Designing a minibinder against a Lactobacillaceae HIT domain-containing protein

The target is a HIT domain-containing protein from Lactobacillaceae.

Target sequence: MCIFCQIIKKEISSRKIWEDKQTLVILDTAQDMNYHLLVLPKKHIANIMECNDETLSHLTKVIRSLAQTFLNQGFAGINLLNANGKTAGQSVEHLHFHLLLRQANDGINAWPKLPGSTISLDETYANLKINDRDVR

Starting minibinder: GAAAIAESLALVDRVERTFRENKAELGLDSPDAQSLLGYFILVLREVAEKGRDPAELLKAMEEYAEKNPGISIADLIQEIMEQAAQ

Structure prediction before any mutation:
């Protein structure tokens, strides 16, 4: 049972910001910035690719409502981060979104500098082939 | 007793400081890895507050790492947390 499932079952303590039948919103305990939240489904879903339409729609609606609420409270911006797979930096295999409530001049860089591409746009385009059926 | 709990909490504080001060070297820089670390430290602290010895989880972690060379610290933490839930 992953750590988020343990939190959902109240086997690990958390500070709950919001909860409904499908969703849990808690504080992150990283203490890496002011106002770092986690939004996650209560059902154990490993990543976004395994998430069904109903759950994905509900999660994004909750995220949108929270973002609107916090901006109305005076926060200056919102970052939404989600990693899927270990290579992308996913450490817990339970779908979750980091919700970062930004304040003016908070010193946070949520967009790290990327090293640049080693292949051309033409090569990238030629290597990526998507059919209409592949996106549902 | 109270002295044992205080000693255990001091251990947890040292563990937290070590991981956070060395996060880049330990591969714990990402937001996800920091979330995992934060909840690991919370569990260790709760174990200590309940009068149990957090060193038992840390020892299990070391033993697992010895049997699984090359395991990332994040995977190691997650494995130990999952075993503790059993």
């Amino acid at each position: 049972m992953c750590i988020f499932c343990q939190i959902i079952k109240k086997e690990i303590s958390s500070r709950k910001i919001w909860e409904d039948k499908q969703t849990l919103v808690i504080l992150d305990t990283a203490q890496d910035m002011n106002y770092h939240l986690l939004v996650l489904p209560k059902k154990h879903i490993a990543n976004i690719m395994e998430c069904n339409d109903e759950t994905l729609s509900h999660l994004t609606k909750v995220i949108r409502s929270l973002a609107q609420t916090f901006l109305n409270q005076g926060f200056a911006g919102i970052n939404l981060l989600n990693a899927n797979g270990k290579t992308a930096g996913q450490s817990v295999e339970h779908l979750h979104f980091h919700l970062l409530l930004r304040q003016a001049n908070d010193g946070i860089n949520a967009w790290p500098k990327l090293p640049g591409s080693t292949i051309s746009l033409d090569e990238t385009y030629a290597n990526l082939k998507i059919n209409d059926r592949d996106v549902r | 007793g109270a002295a044992a709990i205080a000693e255990s909490l001091a251990l947890v504080d040292r563990v937290e400081r070590t991981f956070r001060e060395n996060k880049a070297e330990l591969g714990l820089d990402s937001p996800d890895a920091q979330s995992l670390l934060g909840y690991f430290i919370l569990v260790l602290r709760e174990v200590a507050e309940k009068g149990r010895d957090p060193a038992e989880l840390l020892k299990a972690m070391e033993e697992y790492a010895e049997k699984n060379p090359g395991i990332s610290i994040a995977d190691l933490i997650q494995e130990i947390m999952e075993q503790a839930a059993q």

All structures and binding changes here are a computational model's predictions, not experimental observations.

From what the model says, L36F+E46F likely diminishes binding sharply. In the starting binder, L36 rests against target I3 and V92, and E46 hydrogen-bonds to target S13. The variant cannot be placed reliably, so crowding by the rings and loss of that bond are only possible explanations.

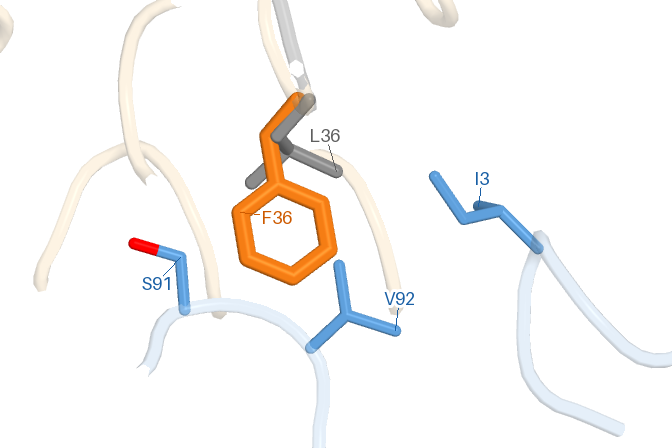
L36F laid onto the earlier design's pose near target I3, S91 and V92, with the old side chain gray, the new one orange and target residues blue. These views use one predicted model apiece and draw its polar contacts as dashes; some don't hold up in repeat predictions, and the text doesn't count them.

Next comes L42A+A74I, and the predicted call is reduced binding. I74 gains packing against target S91, but A42 gives up leucine's light touch on target I12, S13 and T29. Binder Y39 and E82 also slip off target I12 and M1, respectively. We keep the starting design.

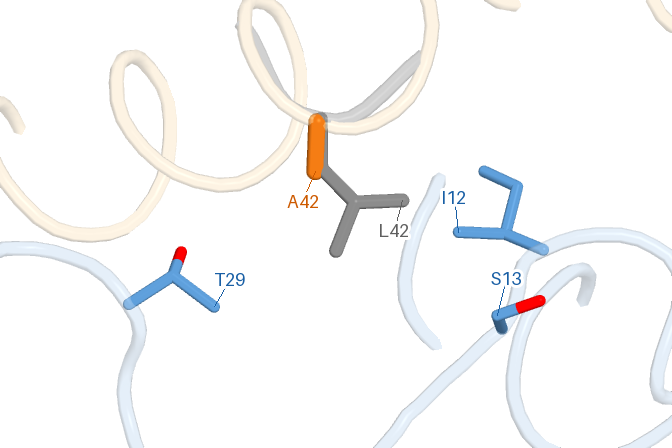
L42A with target I12, S13 and T29.

Binding with Q34N+E82I is predicted to hold about level. Binder residue 34 stays peripheral, while 82 trades packing on target M1 and C2 for a backbone hydrogen bond to target Q6. Binder Q78 picks up target V92, but L36 and Y39 lose hydrophobic contacts. The changes may cancel, and neither substitution is kept.

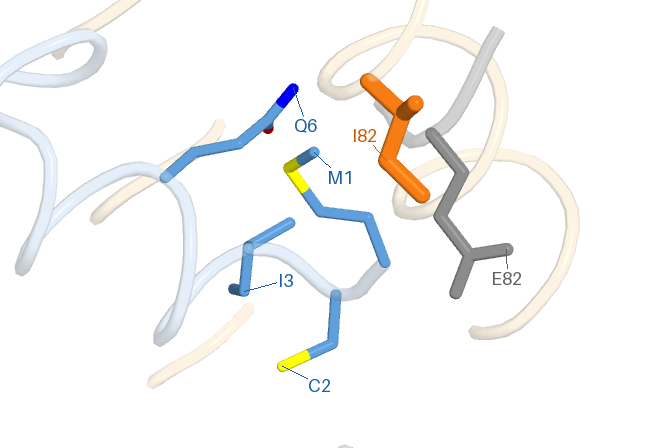
E82I with target M1, C2, I3 and Q6.

The model suggests that Q34K+D75N+M81E greatly weakens binding. No convincing pose emerges. Binder Q34 hardly meets the target, but neutralizing D75 removes its salt bridge to target K86, and replacing M81 puts a charge where methionine covers target I3. Either could be costly.

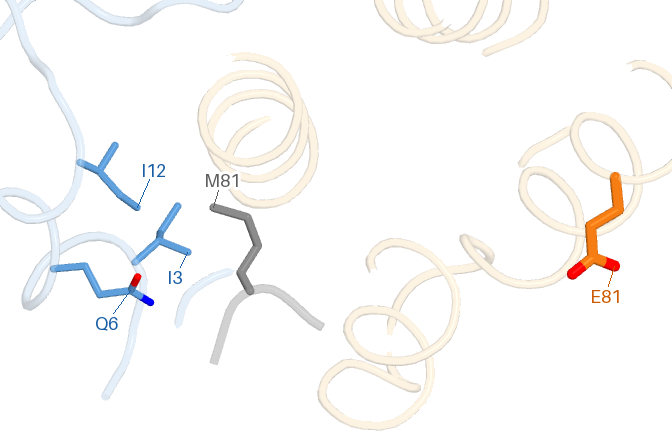
M81E laid onto the earlier design's pose near target I3, Q6 and I12.

For Y39F+A74V, the prediction is enhanced binding. Without its hydroxyl, binder residue 39 loses the hydrogen bond to the target's L27 backbone. The ring leaves target I12 and gains I3 and L38, while keeping I7 and T29. V74 adds packing on target S91. A plain aromatic ring plausibly suits this greasy pocket, though the two substitutions share the credit. This becomes the best design so far.

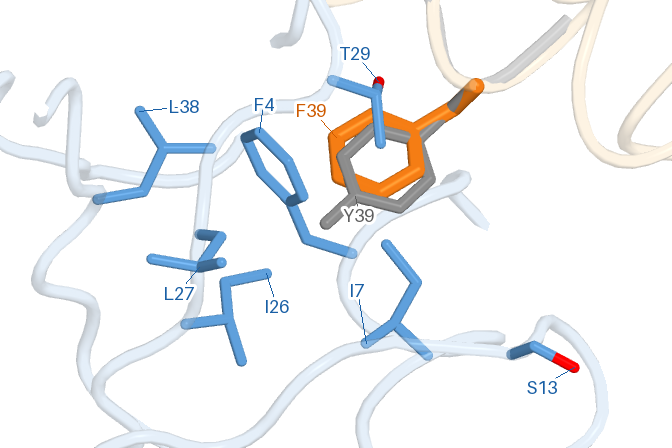
Y39F with target F4, I7, L27, T29 and L38.

Binding with S35N+F39V is expected to worsen considerably. Binder S35 hydrogen-bonds to target D28, whereas N35 only leans on it and bonds to target T29 instead. V39 touches target I3 and I12 but loses the ring's packing on I7, T29 and L38. The new hydrogen bonds apparently cannot make up for these losses.

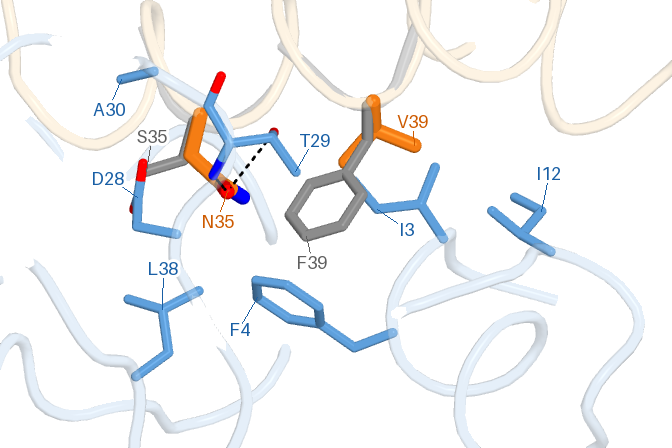
F39V and S35N with target I3, I12, D28, T29 and L38.

According to the model, S30E+P31R+F39R likely cuts binding severely. Binder S30 only grazes target G89 and S91, as P31 does target H98. With no trustworthy pose, my main suspicion is the arginine charge replacing F39 in a hydrophobic pocket.

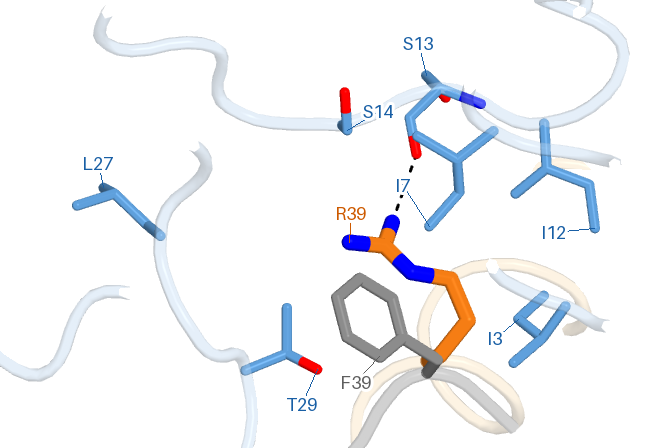
F39R with target I3, I7, I12 and T29.

With L42G+V43R+E82D, the predicted call is weaker binding. G42 loses the packing on target S13, and R43 only skims target I12, where valine sits snugly. Glycine may also loosen the binder's helix. New hydrogen bonds from binder D82 and E46 to the backbone of target M1 and S13, respectively, seem not to compensate.

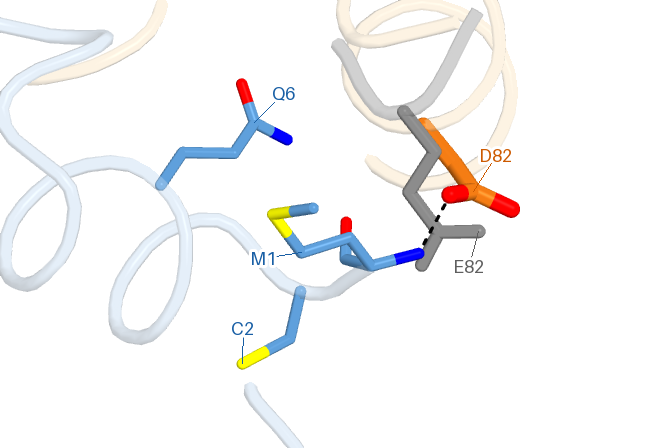
E82D with target M1, C2 and Q6.

Binding with D32S+V43I+E46M is predicted to fall steeply. Binder D32 hydrogen-bonds to target H96 and H98 and to the S91 backbone. Serine keeps part of that network but misses H98. M46 cannot make glutamate's hydrogen bond to target S13, while I43 preserves the packing on target I12. The lost polar contacts are the likelier cause.

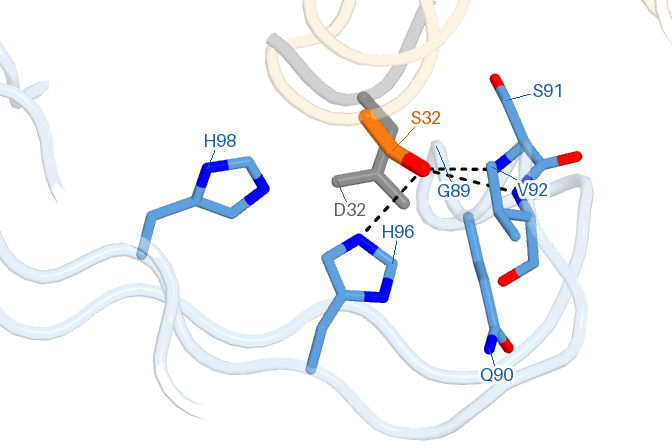
D32S with target Q90, S91, H96 and H98.

From what the model says, S35I+L42F+E82Y likely diminishes binding drastically. Larger side chains replace binder residues that meet target D28, S13 and M1, respectively, and I35 has no hydroxyl to offer D28. The pose is too uncertain to tell which matters.

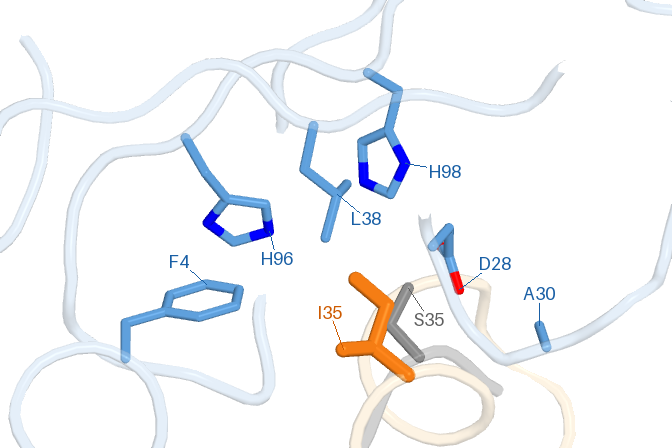
S35I with target F4, D28, L38 and H98.

The next step, S35V+E46D, draws a prediction of much weaker binding. V35 packs against target F4 and L38 but forfeits the bond to target D28, and binder F39 loses its own contact with L38. D46 appears too short to reach target S13. Added hydrophobic contact seems a poor exchange for these hydrogen bonds.

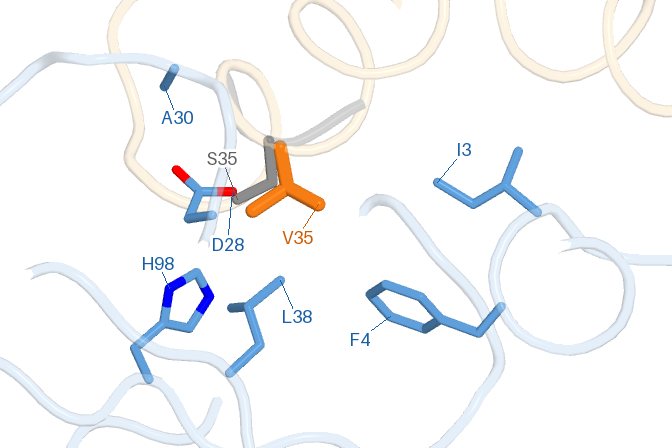
S35V with target F4, D28 and L38.

Binding with L36V+E82R is predicted to improve. V36 keeps leucine's contact with target I3, while R82 merely brushes target M1 and Q6, giving up the packing on M1. Binder A33 and V74 both loosen from target S91. These contacts do not explain the gain, but the pair is carried into the best design so far.

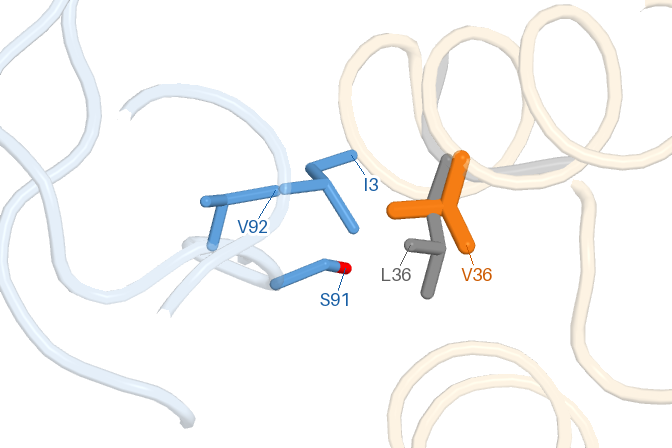
L36V with target I3, S91 and V92.

The model indicates that A33T+G38S weakens binding markedly. T33 adds hydrogen bonds to target S91, and S38 adds contacts with target T29 and A30. However, binder residue 38 loses its backbone bond to T29, as do binder R20 and M81 their bonds to target A30 and Q6, respectively. Glycine may be what lets the helix lie so close to this loop.

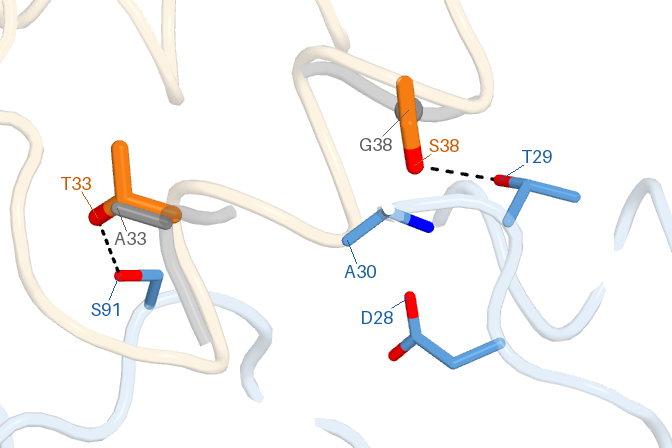
G38S and A33T with target T29, A30 and S91.

For D32E+Q34V+V74I, the predicted call is a large loss of binding. E32 keeps aspartate's hydrogen-bond partners, V34 gains packing on target A30, and I74 remains marginal at target S91. Binder L42 and M81 lose target S13 and I12, respectively. The longer acid might shift the binder, but the contacts give no clear explanation.

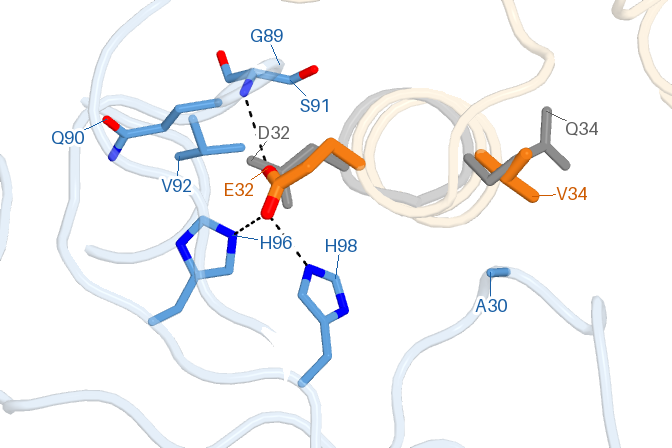
D32E and Q34V with target A30, S91, H96 and H98.

Binding with S30T+F39Q+L42Q is expected to worsen. T30 stays peripheral, and Q42 gains hydrogen bonds to the side chain and backbone of target S13. Q39, though, abandons the ring's packing on target I3, I7, T29 and L38 for I12 alone. Emptying that pocket probably outweighs the new bonds.

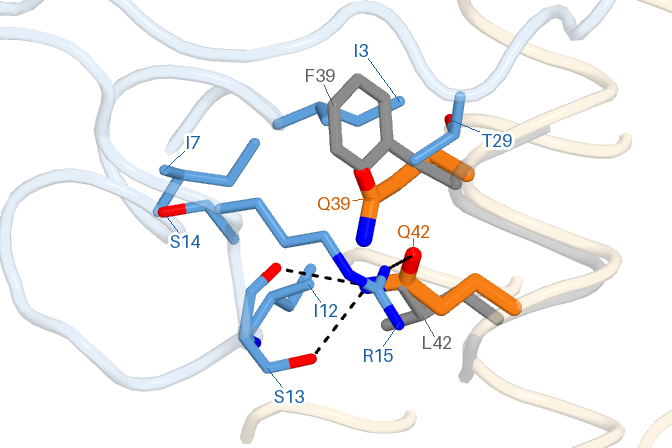
F39Q and L42Q with target I3, I7, I12, S13 and T29.

From what the model says, L42Q+M81L+A85F likely enhances binding. Q42 makes the same bonds to target S13, now with binder F39 intact. L81 keeps target I3 and the backbone bond to Q6 but releases I12. F85 leaves target Q6 to cover E11 and I12, plausibly taking over that surface, and binder P31 settles against target H98. No substitution is tested alone, and all three are kept.

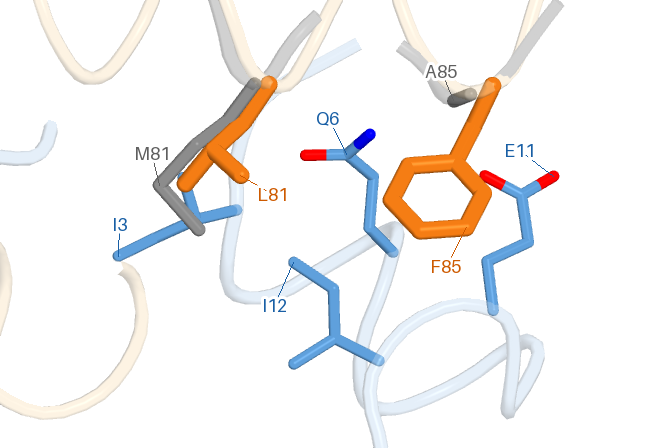
M81L and A85F with target I3, Q6, E11 and I12.

The best design overall carries L36V+Y39F+L42Q+A74V+M81L+E82R+A85F. It has a confidently modelled interface and is predicted to bind far better than the starting design.

Final minibinder: GAAAIAESLALVDRVERTFRENKAELGLDSPDAQSVLGFFIQVLREVAEKGRDPAELLKAMEEYAEKNPGISIVDLIQEILRQAFQ

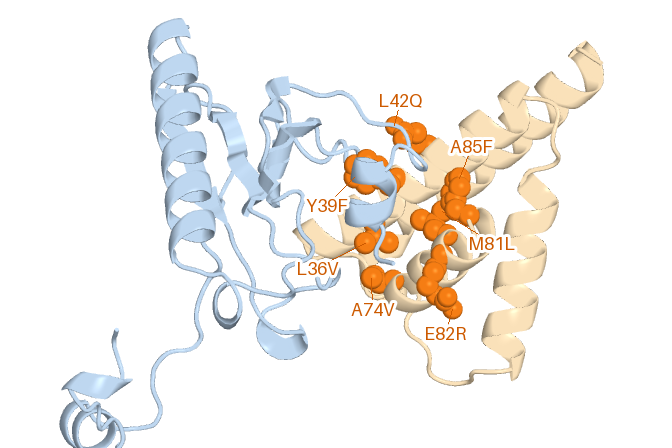
The final complex, with the target pale blue, the binder pale orange and side chains that differ from the start as orange spheres.

The predictions favor a binder that covers the target's hydrophobic patch and pins the neighboring loops with hydrogen bonds. On the binder's second helix, they favor phenylalanine at 39 against target I3, I7, T29 and L38, modest aliphatic side chains at 36 and 43, and glycine at 38. The preferred polar groups are aspartate at 32 for target H96 and H98, serine at 35 for target D28, and glutamine at 42 and glutamate at 46 for target S13. On the fourth helix, the favored combination places V74 on target S91, D75 opposite target K86, L81 on target I3, and F85 over target E11 and I12.

Since substitutions always come in groups, single-position rules remain inferences. The predictions argue against small, polar or charged residues at binder position 39, a charge at 81, a ring at 36, trimming 42 to alanine or glycine, and replacing D32, S35, G38 or E46, even when the replacement makes new contacts.